# Shaping a minibinder around a leucine-rich repeat protein

A tryptophan sits on one of the target's loops, with two aspartates just before it and two phenylalanines close behind. The target is a leucine-rich repeat domain-containing protein from Metamycoplasma hominis. What should a 73-residue minibinder offer such a surface?

Target: NLKEVTLNEGLEKIGTGAFGRTNIESITIPDSIKEIDDWAFDFSIISHISINSNNKNFEIKDNFFIDKNNEKILAYLDKKTTKVTIPGSVKEIGESAFSDCKNLKEVTLNEGLEKIGAWAFKYTNIKSITIPGSIKEIDDWAFDFSIISH

Starting binder: QSLEKIANKLLEQQEKLVEKTGNEEISEMLPPEISGNTLTIIPPEVEVTEEDEELIEEVYEEAEEAYRERRRQ

Here is the predicted structure of the unmutated complex.
Amino acid sequence: NLKEVTLNEGLEKIGTGAFGRTNIESITIPDSIKEIDDWAFDFSIISHISINSNNKNFEIKDNFFIDKNNEKILAYLDKKTTKVTIPGSVKEIGESAFSDCKNLKEVTLNEGLEKIGAWAFKYTNIKSITIPGSIKEIDDWAFDFSIISH
Amino acid sequence: QSLEKIANKLLEQQEKLVEKTGNEEISEMLPPEISGNTLTIIPPEVEVTEEDEELIEEVYEEAEEAYRERRRQ
């Protein structure tokens, strides 16, 4: 029933599925980490991340957990948000990044966005969303069409 | 290329929900609309029963398992 984790200081990668089937909601990322794959955690339930403010690979900005090297949102940390504007530098929204943002009604996607990951907006309350022409890929079930209300 | 392909993918996913539930109101979503170089999605306003929700959850679970299987190295 582990809800948080602090990782080994020498660890360089958290691979696909490493903690994807856990109930971890809070993580501390050591500076040694250079890669965090999709589904390394269940990003639909991550609400707190601790990293050094000078981390070269990742940042937390305006509740976005960002992989700077890939210009990718790994998770949005405020699950009660009603509105989000994706930063203009972002090229990819990661798997489950906004999943379970049940009050999220308005999403503004940036020009330049190229990929929306699997389940990215599952269990949201989006009323309308416009996909920019820069898009190259929308992965499986990125939108659940807000059919299951809560 | 990709906007039409994306729109068709979204419609296929919606069709899977209709097939599973038998709830044709799910298919009454306005088709994804391509205007210029953008694609707009407007989710359907449908009433789903508790039974529909359970069936929809089964579709999501099966899709997630299949997705994980395809992504294993």

Every structure and binding verdict here comes from computation rather than experiment. Each candidate is built on the best design so far and compared with it. Residues numbered above 73 always belong to the target; lower numbers are the binder's unless stated otherwise.

## Glu53Asn/Glu57Tyr/Arg71Met

Is Glu53Asn/Glu57Tyr/Arg71Met likely to harm binding? Yes, the predicted harm is large. Along the binder's third helix, Asn53 only grazes Ile148, Tyr57 rests against Tyr123 without the old hydrogen bond, and uncharged Met71 cannot keep arginine's salt bridge to Asp139. The starting design stays.

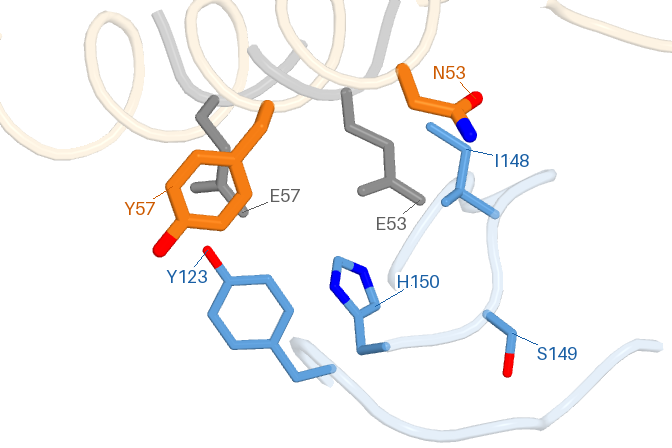
Glu57Tyr and Glu53Asn near target Tyr123 and Ile148, with old side chains gray, new ones orange and target residues blue. Only one of the repeated predictions is pictured each time, with dashes for its possible hydrogen bonds; the text counts only contacts that most of the models share.

## Thr40Lys/Ile42Leu/Pro44Leu

Does Thr40Lys/Ile42Leu/Pro44Leu make the binder stickier? No, it is modelled as less sticky. On the binder strand that pairs with the target, Lys40 loses threonine's hydrogen bond to Thr130, while Leu42 reaches Ser146. In the following loop, Leu44 abandons proline's contact with Ile147.

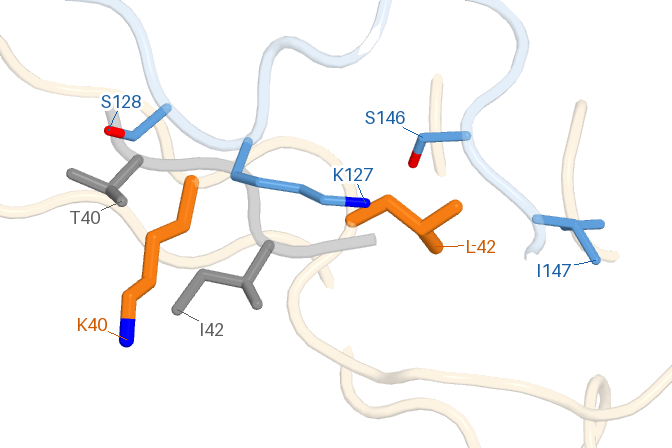
Ile42Leu and Thr40Lys near target Lys127, Ser128 and Ser146, with the old binder laid onto the new pose.

## Met29Lys/Ile56Trp/Tyr60Trp

Is Met29Lys/Ile56Trp/Tyr60Trp beneficial, detrimental or neutral? Strongly detrimental, by prediction. Loop residue 29, now charged, leaves hydrophobic Phe145. In the third helix, Trp56 trades Ile148 for Ser146, and Trp60 keeps tyrosine's neighbors but loses its hydrogen bond to the Asp144 backbone. Larger rings do not guarantee a better fit.

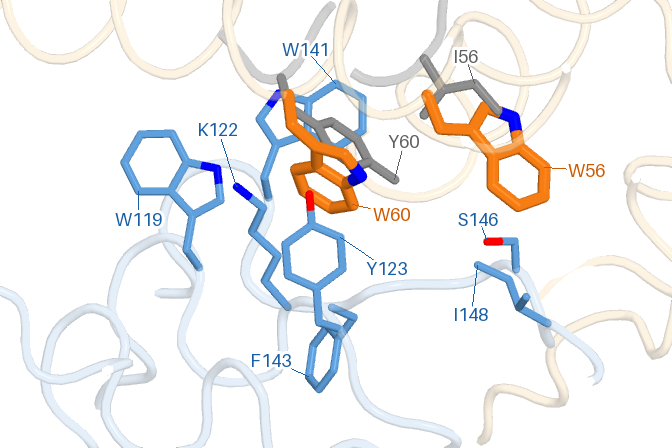
Tyr60Trp and Ile56Trp among target Tyr123, Trp141, Ser146 and Ile148.

## Gln14Asn/Met29Gln/Arg68Gln

How would binding shift with Gln14Asn/Met29Gln/Arg68Gln? It would likely weaken greatly. Asn14, in the first helix, and Gln29 both lose touch with Phe145, whose ring offers polar amides little. Gln68, in the third helix, still leans on target Trp39 but lacks the charge to pair with Glu95.

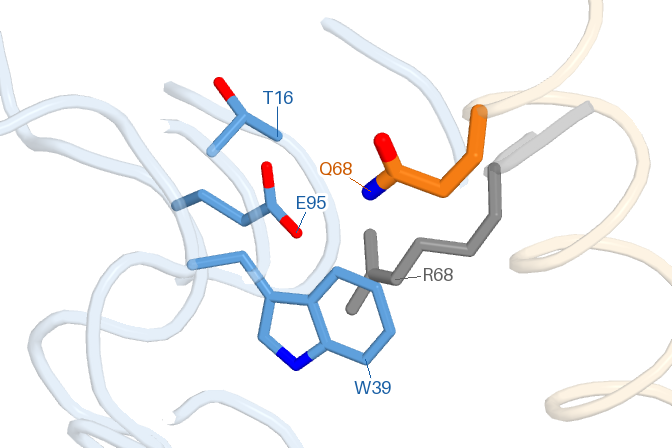
Arg68Gln beside target Trp39 and Glu95.

## Val48Ala/Arg68Lys/Arg71Lys

Is Val48Ala/Arg68Lys/Arg71Lys likely to hurt binding? Yes, the predicted loss is severe. Loop residue Ala48 touches Ile148, but the lysines drop the salt bridges to Glu95 and Asp139. Since charge is preserved, arginine's reach and broad tip may matter.

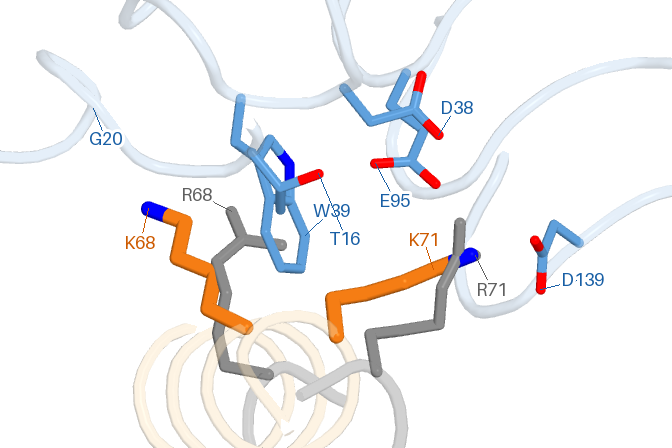
Arg68Lys and Arg71Lys near target Trp39, Glu95 and Asp139.

## Gln13Met/Val59Trp/Tyr67His

Does Gln13Met/Val59Trp/Tyr67His give a stickier binder? No, a far less sticky one is expected. Met13 and Trp59, on the first and third helices, still meet Trp141. The shorter His67 lies against Trp119, giving up tyrosine's contacts with Ala118 and Asp140 and its hydrogen bond to Asp139.

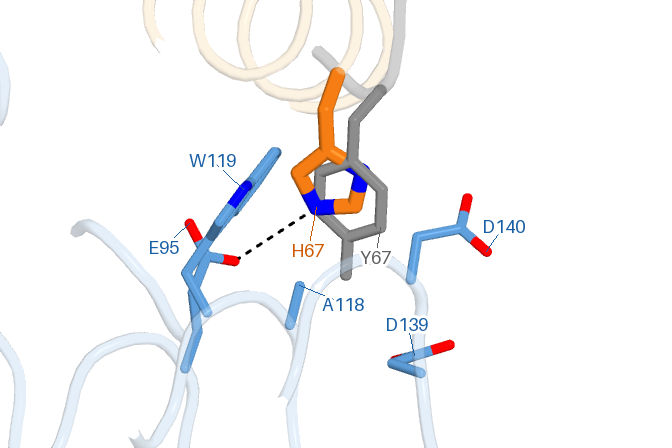
Tyr67His near target Trp119, Asp139 and Asp140.

## Gln13Glu/Pro43Phe/Val48Leu

Which label suits Gln13Glu/Pro43Phe/Val48Leu: beneficial, detrimental or neutral? Beneficial, the prediction says, and this becomes the best design so far. Just past the binder's strand, Phe43 adds Ile126 and Phe143 to proline's contacts. It also makes a backbone hydrogen bond with Lys127, plausibly because it has the amide hydrogen proline lacks. Glu13 bonds to the Trp141 backbone despite the like charge of Asp140, and Leu48 reaches Ser146. The three mutations share the credit.

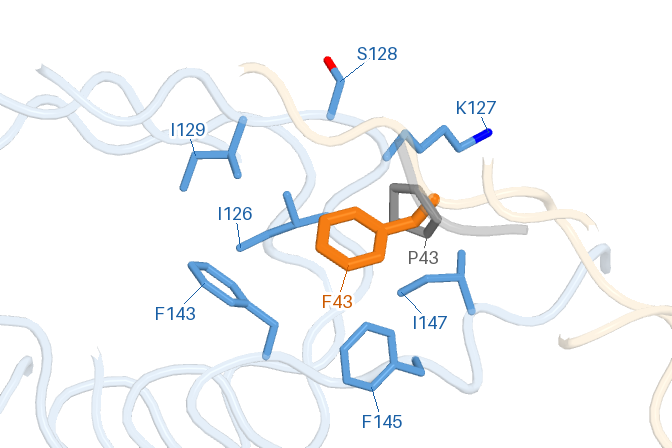
Pro43Phe among target Ile126, Lys127, Phe143 and Phe145.

## Lys9Arg/Leu17Tyr/Phe43Thr

What would Lys9Arg/Leu17Tyr/Phe43Thr do to binding? It would probably weaken sharply. Small, polar Thr43 loses Ile126, both target phenylalanines and the backbone bond to Lys127. In the first helix, Arg9 swaps the Asp140 salt bridge for a bond to the Ile138 backbone, and Tyr17 exchanges Phe145 for Ile147 and Ile148.

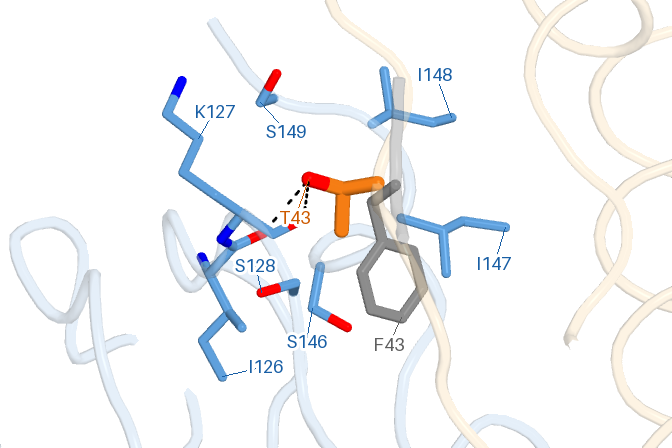
Phe43Thr near target Ile126, Lys127 and Ile147.

## Ser2Gln/Thr38Glu/Thr40Ile

Is Ser2Gln/Thr38Glu/Thr40Ile likely to be harmful? No, likely neutral, and it is not kept. Near the binder's start, Gln2 gains a hydrogen bond to the Lys136 backbone. On the strand, Glu38 keeps Thr130 but approaches negative Glu111, while position 40 remains marginal. Gains and costs may cancel.

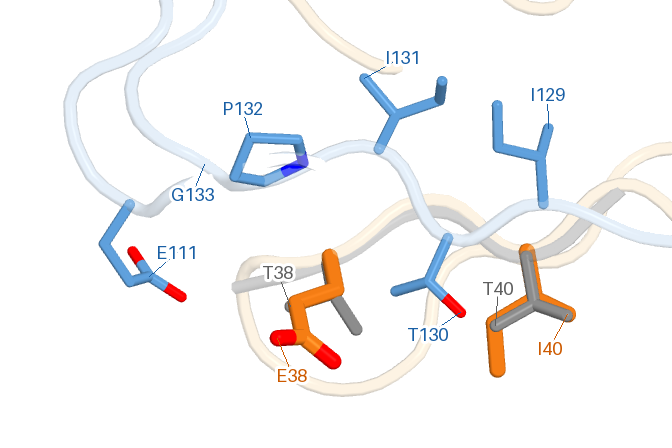
Thr38Glu and Thr40Ile near target Glu111, Ile129 and Thr130.

## Gln1Ser/Thr40Ile/Pro44Gly

Does Gln1Ser/Thr40Ile/Pro44Gly make the binder stickier? No, predicted stickiness is about equal, so the best design stands. Ser1 loses a backbone bond with Lys136, and positions 40 and 44 only brush the target before and after. Arg71 switches from Asp139 to Glu95, suggesting that its original partner is dispensable.

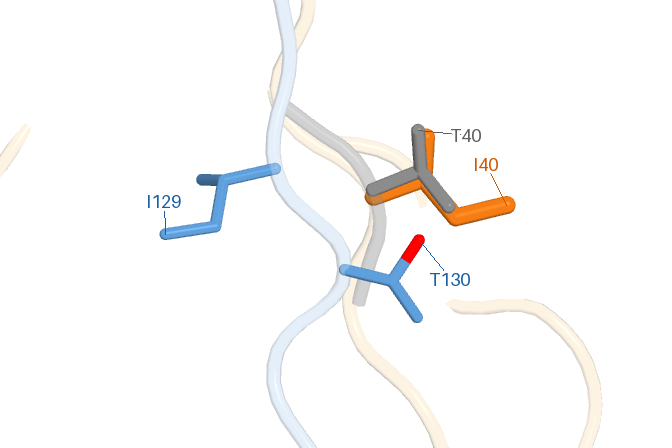
Thr40Ile beside target Ile129 and Thr130.

## Lys9Arg/Glu13Met/Ile42Ser

Would you call Lys9Arg/Glu13Met/Ile42Ser beneficial, detrimental or neutral? It is computed to be highly detrimental. Arg9 keeps the Asp140 salt bridge this time, and position 42 stays peripheral. Met13 removes a charge repulsion but also the hydrogen bond to the Trp141 backbone, which may be worth more.

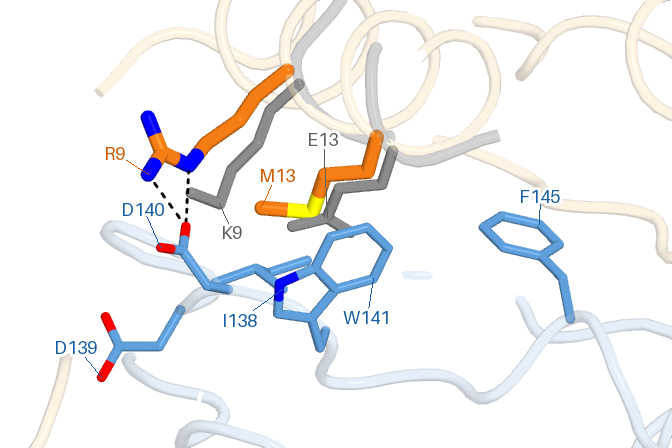
Glu13Met and Lys9Arg near target Asp139, Asp140 and Trp141.

## Glu13Arg/Leu39Ala/Leu48Ile

How would binding respond to Glu13Arg/Leu39Ala/Leu48Ile? It would likely fall steeply. Arg13 touches Trp141 without the hydrogen bond and forms no salt bridge with Asp140. Strand residue Ala39 keeps its backbone pairing with Ile131 but is too short to nestle against it. Ile48 leaves Ser146.

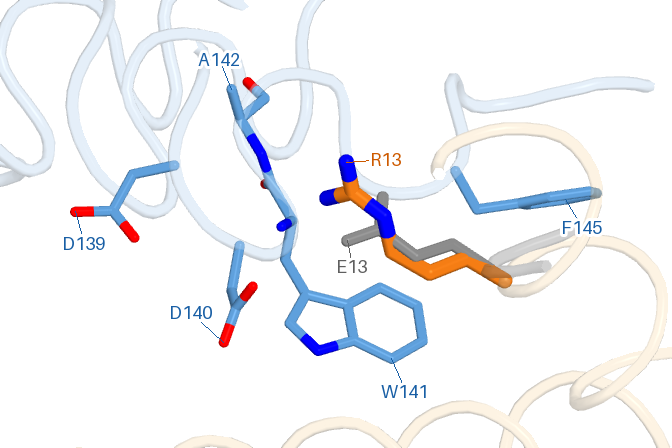
Glu13Arg near target Asp140 and Trp141.

## Glu13Ile/Leu48Phe/Tyr60Glu

Is Glu13Ile/Leu48Phe/Tyr60Glu likely to damage binding? Yes, badly, in the model. Ile13 moves from Trp141 to Phe145, and Phe48 shifts to Ser149. Glu60 bonds to the Ser146 backbone, but it surrenders the ring's contacts with Lys122, Tyr123 and Trp141 and puts negative charge beside Asp144.

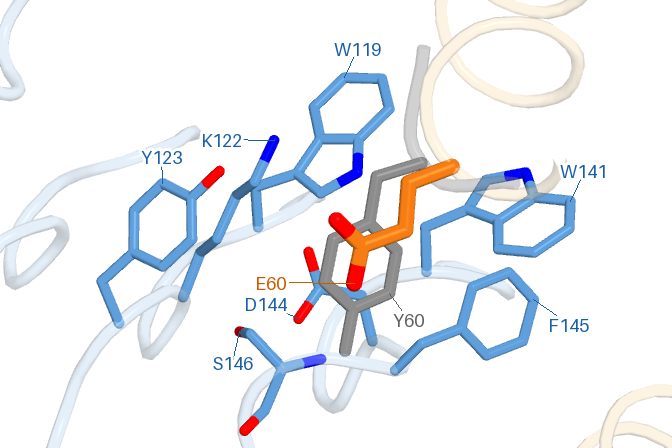
Tyr60Glu among target Tyr123, Trp141, Asp144 and Ser146.

## Glu13Lys/Leu48Tyr/Val59Phe

Is the binder stickier with Glu13Lys/Leu48Tyr/Val59Phe? No, it is predicted to be much less sticky. Lys13 gains a salt bridge with Asp144 and a bond to the Asp140 backbone, and Tyr48 meets Ile147. Yet positions 13, 16 and 59 all lose Trp141, which may outweigh the matched charges.

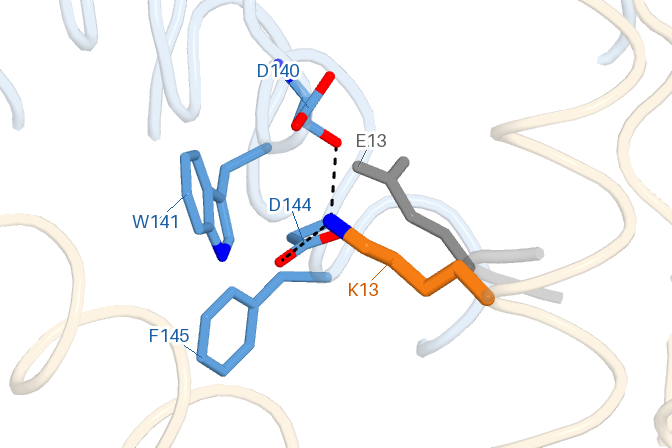
Glu13Lys near target Asp140, Trp141 and Asp144.

## Glu13Val/Lys16Trp/Arg71Lys

Beneficial, detrimental or neutral: which is Glu13Val/Lys16Trp/Arg71Lys? Very detrimental, by computation. Val13 touches Trp141 and Phe145, but its side chain cannot hydrogen-bond. One helical turn along, Trp16 meets Trp141 as lysine did, while Leu17 loses it. Lys71 finds no lasting partner.

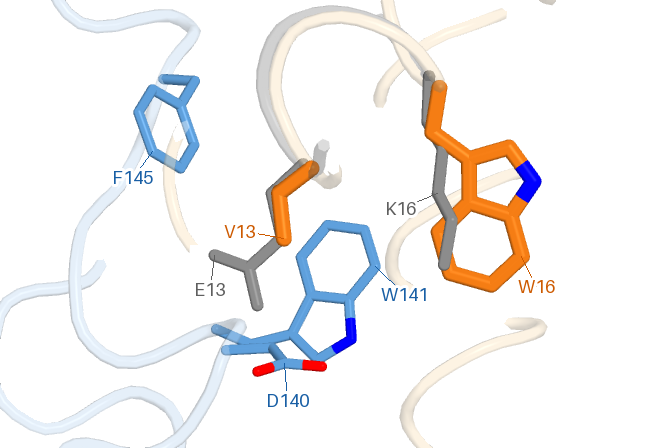
Glu13Val and Lys16Trp near target Trp141 and Phe145.

## Asn37Phe/Tyr60Asn/Arg68Asn

Where would Asn37Phe/Tyr60Asn/Arg68Asn take binding? It would probably weaken a great deal. Phe37, just before the strand, preserves the backbone bond with Gly133. Asn60 still bonds to Asp144 but loses the ring's packing, so that bond alone seems insufficient. Asn68 gives up Glu95.

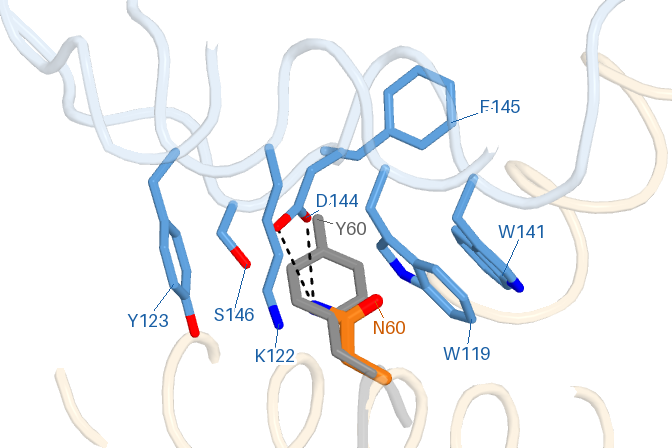
Tyr60Asn among target Lys122, Tyr123, Trp141 and Asp144.

## Gln14Ala/Phe43Met/Val46Pro

Is Gln14Ala/Phe43Met/Val46Pro likely to harm binding? No, it is likely beneficial and becomes the best design so far. Met43 keeps phenylalanine's contacts, so this spot seems to need hydrophobic bulk rather than a ring. Ala14 settles against Phe145, and loop residue Pro46 against Ile147. Leu30 and Pro44 also gain Phe145, though Met29 loses it. Closer nonpolar packing may explain the gain, but no mutation is tested alone.

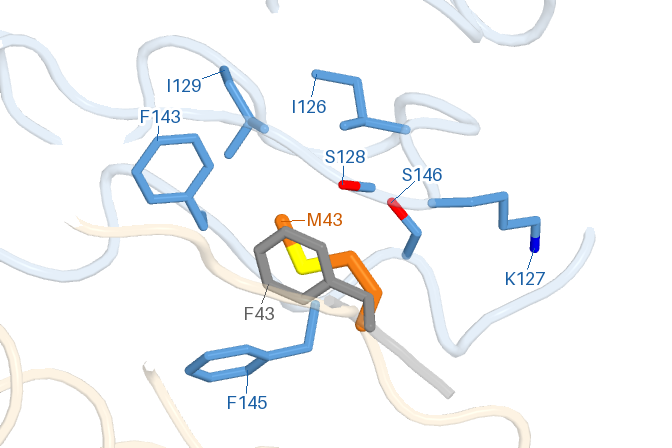
Phe43Met among target Ile126, Lys127, Phe143 and Phe145.

## Pro46Val/Glu53Leu/Glu64Asp

Does Pro46Val/Glu53Leu/Glu64Asp add stickiness? No, the modelled binder is less sticky. Val46 lets go of Ile147, and Leu53, although hydrophobic, leaves Ile148. In the third helix, Asp64 is one carbon shorter than glutamate, loses the Lys122 salt bridge and scarcely reaches Trp119.

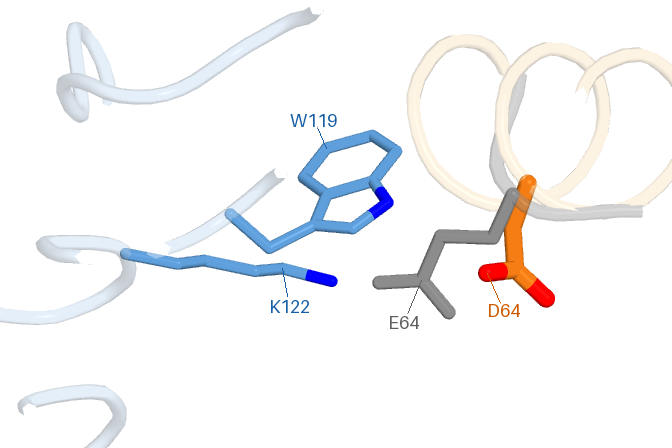
Glu64Asp beside target Trp119 and Lys122.

## What this target wants

The best design overall carries Gln13Glu/Gln14Ala/Pro43Met/Val46Pro/Val48Leu. It is predicted to bind far better than the start, with a confidently modelled interface.

Final binder: QSLEKIANKLLEEAEKLVEKTGNEEISEMLPPEISGNTLTIIMPEPELTEEDEELIEEVYEEAEEAYRERRRQ

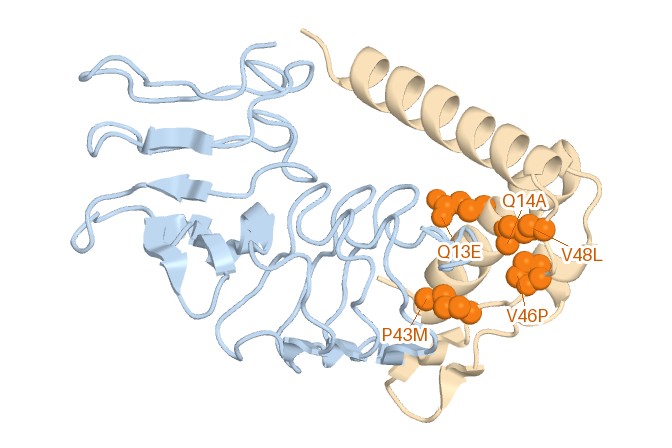
The final complex, with the target pale blue, the binder pale orange and side chains that differ from the start as orange spheres.

Because mutations come in groups, preferences at single positions are inferences. The predictions favor a binder strand paired with the target's, with hydrophobic Leu39 and Ile41 against Ile131 and Ile129. Position 43 suits methionine or phenylalanine, which reach Ile126, Phe143 and Phe145 while the backbone bonds to Lys127. Nonpolar Ala14, Leu30, Pro46 and Leu48 cover Phe145 and Ile147.

Around Trp141, the predictions favor hydrogen-bonding Glu13, the aliphatic side chains of Leu17 and Val59, and Tyr60, which both packs and bonds. Tyr67 serves Asp139 in the same way. Long charged side chains complete the site: Lys9 and Arg70 for Asp140, Glu64 for Lys122, and Arg68 and Arg71 for Glu95.

The predictions argue against replacing either tyrosine, shortening those charged side chains, putting a small polar residue at 43, or trading Trp141 contacts for a new salt bridge.